# Designing a minibinder against TsaE

The target was the tRNA threonylcarbamoyladenosine biosynthesis protein TsaE from Verrucomicrobiota.

Target sequence: MEINSATILTALRQGLTTQSVADTHHIASVFAEALPVNCTLALYGDLGSGKTTFIAGLARAWDIHEPVTSPTFAIMNIYQGTRTLMHIDAYRLTSPSQFDALGIEEWLTPPFCLAIEWPEKVGSCLPQEAWKLHFTITAEQAHRVELH

Starting binder: MSEEERLRVTEEQIVEARGGFAEGTDGDPILLEYFDELVAGIKAAKAAGDRMTRRRLARQFQFLRRRFVR

Modelled complex:
Amino acid sequence: MEINSATILTALRQGLTTQSVADTHHIASVFAEALPVNCTLALYGDLGSGKTTFIAGLARAWDIHEPVTSPTFAIMNIYQGTRTLMHIDAYRLTSPSQFDALGIEEWLTPPFCLAIEWPEKVGSCLPQEAWKLHFTITAEQAHRVELH
Amino acid sequence: MSEEERLRVTEEQIVEARGGFAEGTDGDPILLEYFDELVAGIKAAKAAGDRMTRRRLARQFQFLRRRFVR
């Protein structure tokens, strides 16, 4: 199966293996074309599983030129390209009420992507329409990305 | 209003926004640390002449100010 905007969702639902940052960026850029104009992404997986790398790949596809790094200390970063990318890392949050207090979704101007790392920390405050991506480490230099 | 004017961050805005943010987040220390780090980052980027970083962080600040200040 060739990976393009028409096949990417089927391929991700089956799971895709990546062996480099470049692989992850490529898959993310194709996925970016398949996403709706306004979307929420929930990215599950351990440290080093490729979540932030995937988000950086999306950013490149949306003409964002700033380095995209984990906002763990910053909790959230906003980037502006062909759409607004709001990148949230919920690792430091200790309750869903902290995420809710930020009121992010009500204040984002279309077109946007809200990308949330560690979405389990957000609990029931995670939008039900969120696209759920799971990242796993399968070998020292290999990862797997799956859309649920 | 120009993009430069929209992205200007003044001390009056910082004081007002911090008050609103603290009130809206019930003084949560983790979220207040984030707010203070954002402001410190803007000042550091300005001092370094890092225009791209300063503008990005100013945009984040103005988003929070719009959300938390009446």
């Amino acid at each position: 199966m060739e990976i393009n905007s028409a096949t990417i969702l089927t391929a991700l639902r089956q799971g895709l293996t990546t062996q480099s940052v470049a692989d992850t960026h490529h898959i993310a850029s194709v996925f970016a074309e398949a996403l709706p104009v306004n979307c929420t992404l929930a990215l599950y997986g351990d440290l080093g599983s490729g979540k932030t790398t995937f988000i950086a790949g999306l950013a490149r596809a949306w003409d964002i030129h700033e380095p995209v790094t984990s906002p763990t200390f910053a909790i959230m970063n906003i980037y502006q390209g062909t759409r607004t990318l709001m990148h949230i890392d919920a690792y430091r949050l200790t309750s869903p009420s902290q995420f809710d207090a930020l009121g992010i979704e009500e204040w984002l101007t279309p077109p946007f992507c809200l990308a949330i790392e560690w979405p389990e920390k957000v609990g029931s405050c995670l939008p039900q329409e969120a696209w759920k991506l799971h990242f796993t480490i399968t070998a020292e230099q290999a990862h797997r990305v799956e859309l649920h | 209003m120009s993009e430069e004017e929209r992205l200007r961050v003044t001390e009056e805005q910082i004081v007002e926004a911090r008050g609103g943010f603290a009130e809206g987040t019930d003084g949560d220390p983790i979220l207040l640390e984030y707010f203070d780090e954002l402001v410190a980052g803007i000042k550091a980027a300005k001092a370094a002449g890092d225009r791209m970083t300063r503008r990005r962080l100013a945009r984040q600040f103005q988003f929070l100010r719009r959300r938390f200040v009446r």

All structures and binding outcomes were computed, not measured.

## Trial 1: R56Y and F63D

The starting binder served as the first reference. Its R56 touched target Y79, and its F63 sat against target I78, M86, I104 and W107. I'd call this pair a heavy loser for predicted binding. No reliable complex emerged, perhaps because aspartate brought charge to a hydrophobic patch, though R56Y may have contributed.

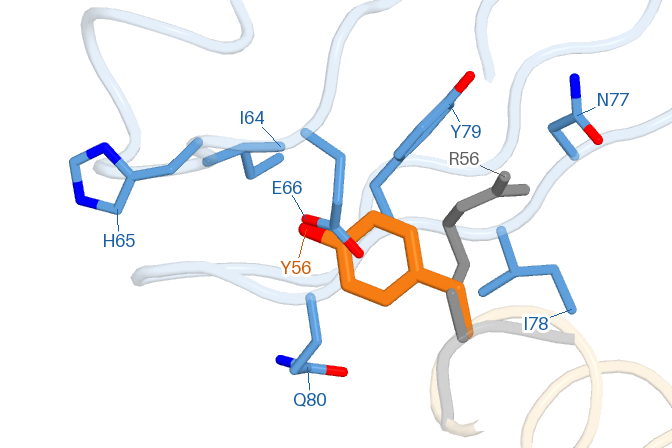
R56Y overlaid on the reference, with the old side chain gray, the new one orange and target residues, including E66 and Y79, blue. The close-ups each come from a single predicted structure, whose polar contacts are dashed; a bond that most other predictions lack is treated as absent in the text.

## Trial 2: L64Y and R67H

Binder L64 touched target M76, while R67 met target W107 and hydrogen-bonded to the backbone of A101 and L102. With both mutations, the binder was predicted to underperform the reference. Y64 kept the old contact and H67 bonded to target L102 and W107, but binder Y34 lost target M76. The larger tyrosine may have crowded that site.

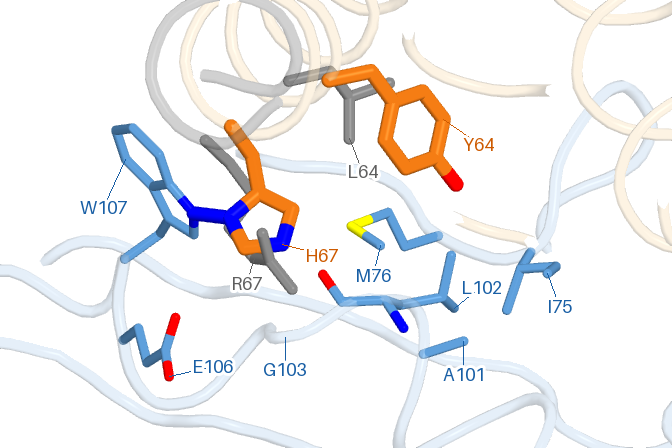
L64Y and R67H near target M76, L102 and W107.

## Trial 3: E37K and R67E

Binder E37 grazed target F73, A74 and R92, and R67 bonded to the target's backbone. The binder bearing both charge reversals fell far below the reference in predicted binding. It could not be placed reliably. Repulsion from target R92 and E106, respectively, was one plausible cause.

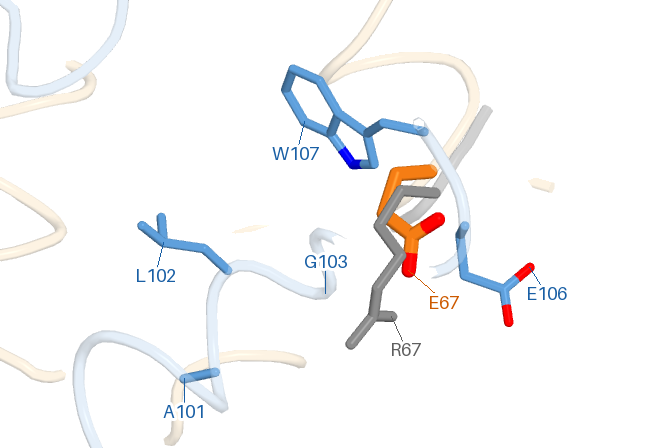
R67E near target L102, E106 and W107.

## Trial 4: F63V and R67F

Binder F63 and R67 both touched target W107. I'd call these mutations neutral for predicted binding, and neither was kept. V63 retained only target W107, F67 lay against target G103 and E106, and binder L31 gained target L102. The new packing may have offset the lost contacts.

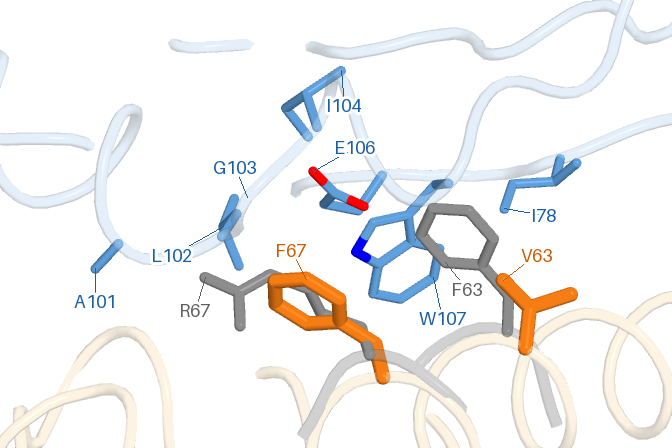
F63V and R67F near target I78, E106 and W107.

## Trial 5: E33H and Y34H

Binder E33 formed a salt bridge with target R92, and Y34 covered target A74, I75 and M76. With the histidines in place, modelled binding was weaker than the reference's. H33 had no lasting partner, while H34 bonded to the backbone of target F73 and touched I75 and R92. Losing the charge pair, the tyrosine's packing or both probably hurt.

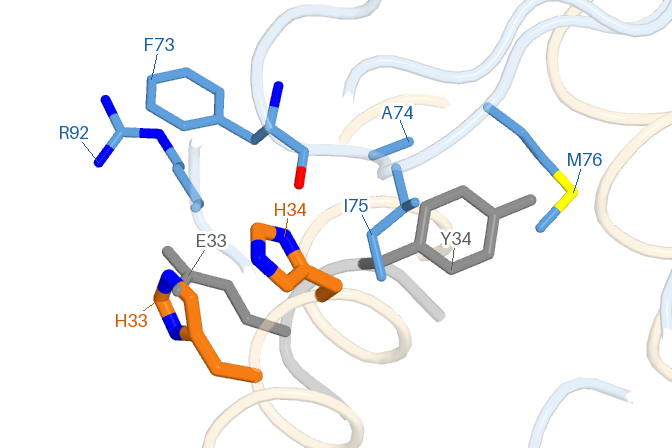
E33H and Y34H near target F73, I75 and R92.

## Trial 6: E37F and F63L

Binder E37 only brushed target F73, A74 and R92, whereas F63 occupied the patch around target I78 and W107. The binder bearing these mutations outperformed the reference in the prediction and replaced it.

F37 rested on target F73 and A74, a nonpolar surface that plausibly suited a ring better than a carboxylate. L63 made little contact, but binder L64 switched from target M76 to W107, and R67 gained a salt bridge to target E106. Neither mutation could be credited alone.

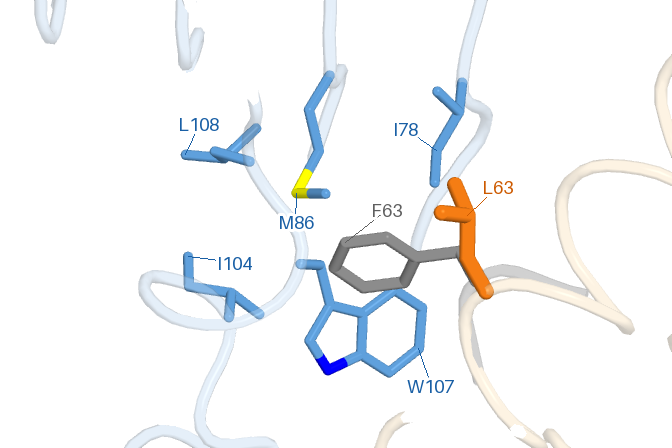
F63L near target I78, M86, I104 and W107.

## Trial 7: F37E and R67H

Binder F37 lay on target F73 and A74, and R67 paired with target E106. I'd call this combination neutral for computed binding, so the reference stood. E37 formed a salt bridge with target R92, while H67 hydrogen-bonded to target E106 and touched W107. These gains may have balanced the losses.

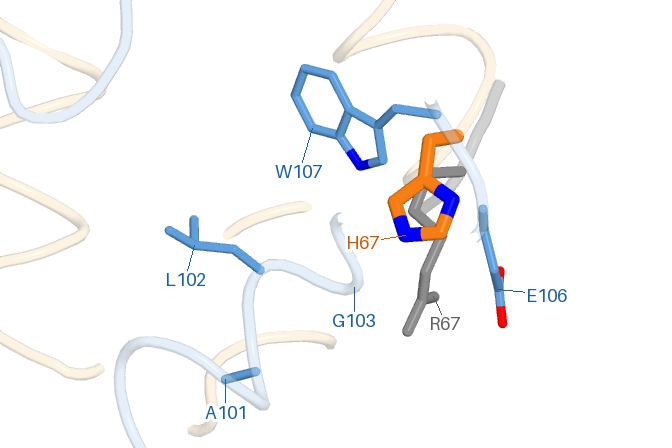
R67H near target E106 and W107.

## Trial 8: D26G and R67H

Binder D26 sat in a loop without a lasting target contact, and R67 paired with target E106. With these mutations, the binder was predicted to outbind the reference, and both were carried forward.

H67 again bonded to target E106 and touched W107, while G26 gained no partner. Unlike trial 7, this variant kept F37, which may have let a benefit from histidine show. Glycine might also have eased the loop's geometry.

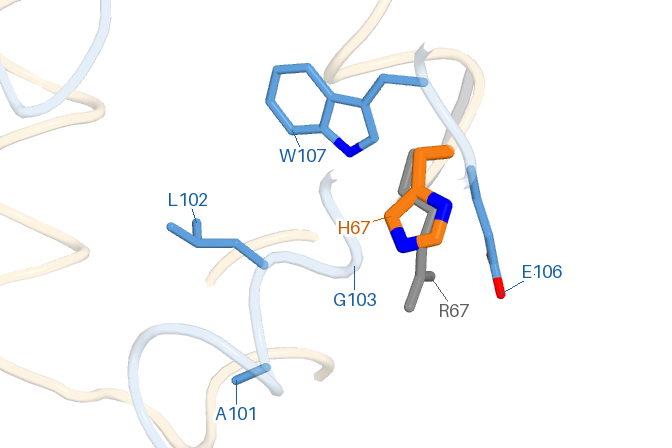
R67H alongside target G103, E106 and W107.

## Trial 9: I42T and R56F

Binder I42, in helix 3, had no persistent target contact. R56 now hydrogen-bonded to target N77 and touched E66, I78 and Y79. The binder bearing both mutations trailed the reference badly in predicted binding. With no dependable complex, contacts could not reveal the cause.

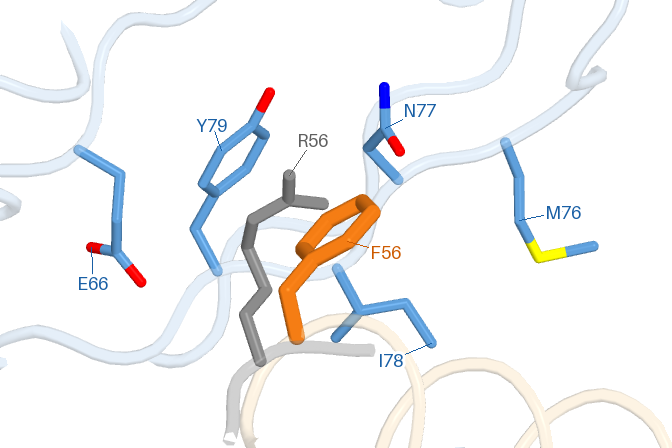
R56F overlaid on the reference near target E66, N77 and Y79.

## Trial 10: S2T and R56F

Binder S2 had no regular target partner, and R56 bonded to target N77. I'd call this pair a loser for predicted binding. T2 gained nothing, while F56 touched target E66, N77 and Y79 but could not supply arginine's hydrogen bond, a likely cost. Binder H67 also lost its bond to target E106. The milder decline than in trial 9 suggested that I42T had added harm there.

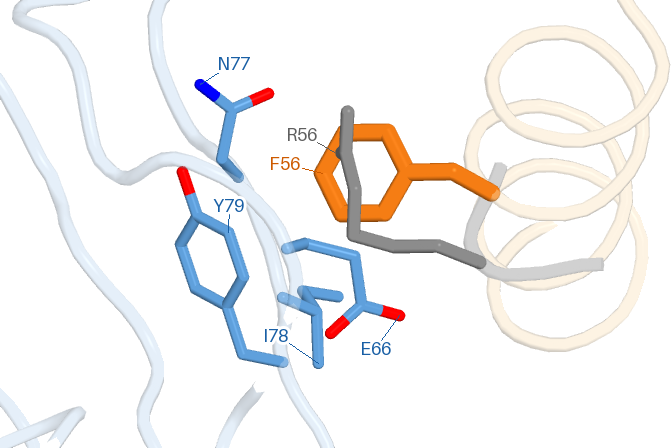
R56F near target E66, N77 and Y79.

## Trial 11: I42T and R51Y

Neither binder I42 nor R51 consistently touched the target. With both mutated, the binder was expected to bind far more weakly than the reference. The new residues found no partners either, yet binder F21 and L31 lost target L102, and T25 lost target A101. Polar threonine may have disturbed the binder's own packing, although I42T was never tested alone.

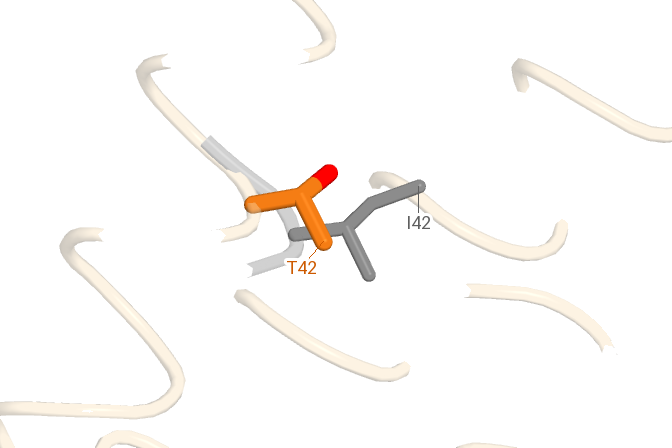
I42T, with no target residue close enough to draw.

## Trial 12: L31I and L64A

Binder L31 touched target Q98 and L102, and L64 leaned on target W107. The binder bearing these mutations greatly underperformed the reference in the prediction. Its placement was uncertain. Alanine was probably too short to reach the tryptophan, and beta-branched isoleucine may have fitted the helix poorly.

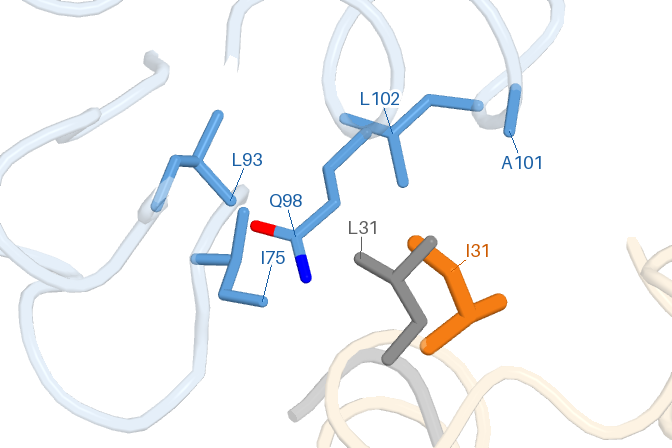
L31I near target Q98 and L102.

## Trial 13: L31F and Y34E

Binder L31 met target Q98 and L102, while Y34 spanned target A74 through M76. I'd call this pair a substantial loser for modelled binding. F31 additionally reached target I75 and L93, and E34 bonded to the backbone of target I75, but binder T25, R56 and H67 lost interactions. Charge on a nonpolar surface, or a shifted fit, may have outweighed the new contacts.

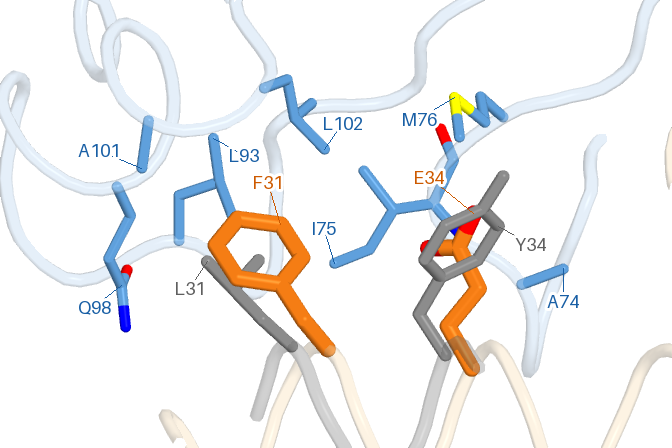
L31F and Y34E near target I75, M76, L93 and L102.

## Trial 14: G24Y and R66Y

Binder G24 skimmed target A101, and R66 had no stable target contact in the reference. With the tyrosines in place, predicted binding dropped sharply. Y24 pressed against target A101 and Y66 found no partner. Binder F21 and T25 lost their target contacts, and H67 its hydrogen bond, suggesting that added bulk wedged the surfaces apart.

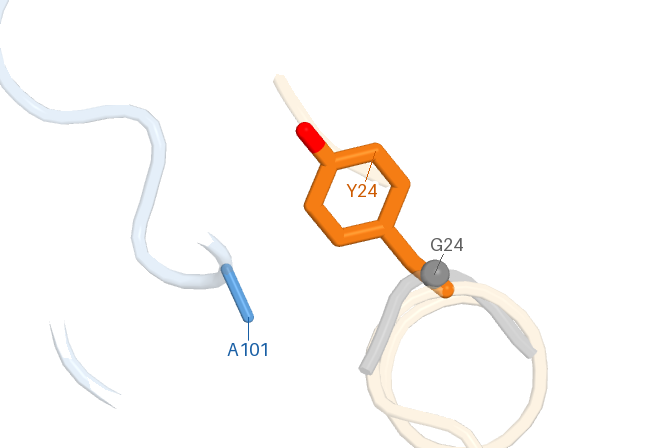
G24Y beside target A101.

## Trial 15: F21I and R56L

Binder F21 rested on target L102, and R56 lay along target N77 through Y79. The binder bearing this pair was computed to bind far worse than the reference. No trustworthy complex resulted. Reduced nonpolar reach and the loss of arginine's hydrogen bond were both possible causes.

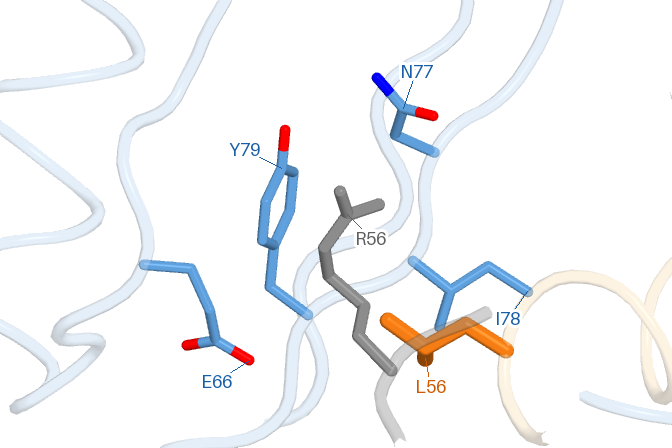
R56L near target E66, N77 and Y79.

## Trial 16: M52T and F68I

Binder M52 touched target E66, and F68 touched target L102. I'd call these mutations a major loser for predicted binding. T52 kept its partner, but I68 did not, and binder F21 and L31 also lost target L102, although Y34 gained it. The F68 ring may have helped hold this hydrophobic cluster together.

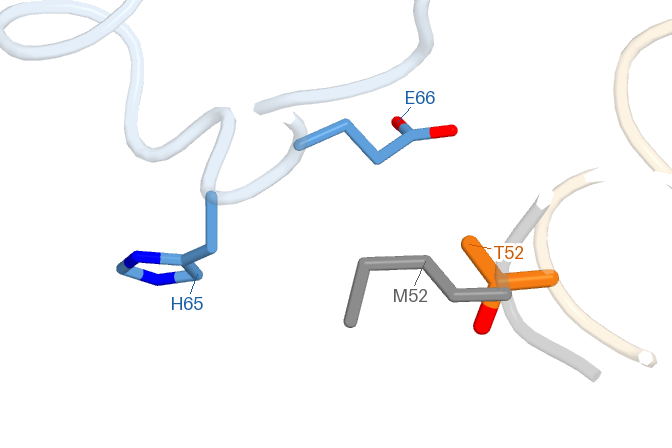
M52T near target H65 and E66.

## The final design

The best design came from trial 8 and carried D26G, E37F, F63L and R67H. Its interface was modelled confidently, and its predicted binding was far better than the starting binder's.

Final sequence: MSEEERLRVTEEQIVEARGGFAEGTGGDPILLEYFDFLVAGIKAAKAAGDRMTRRRLARQFQLLRRHFVR

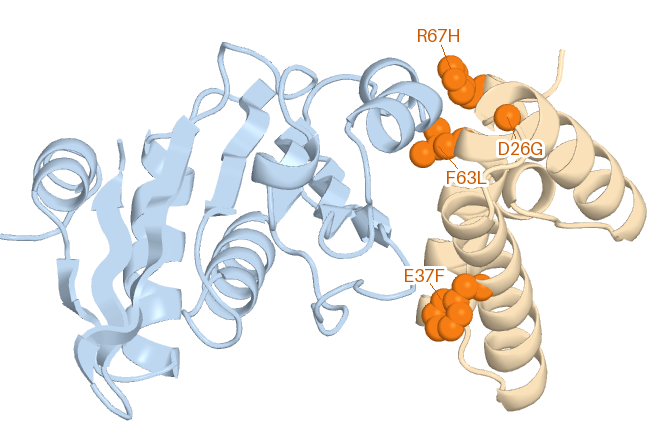
The final complex, with the target pale blue, the binder pale orange and side chains changed from the start as orange spheres.

## What this target wants

The predictions favored hydrophobic binder residues F21, L31 and F68 around target L102, and aromatic Y34 and F37 along target F73 through M76. Near target E106 and W107, they favored binder L64 for packing and H67 for both packing and hydrogen bonding. Position 63 tolerated smaller nonpolar residues.

Polar contacts completed the modelled interface: binder D28 with target Q98, E33 with target R92, R56 with target N77, and Q60 with the backbone of target M76 and I78. D28 and Q60 were never varied.

The predictions argued against replacing binder R56 with aromatic or aliphatic residues, placing acids at 34, 63 or 67, adding bulk at 24, shrinking 21, 64 or 68, and making I42 polar. Because mutations always came in pairs, each of these single-position preferences remained an inference.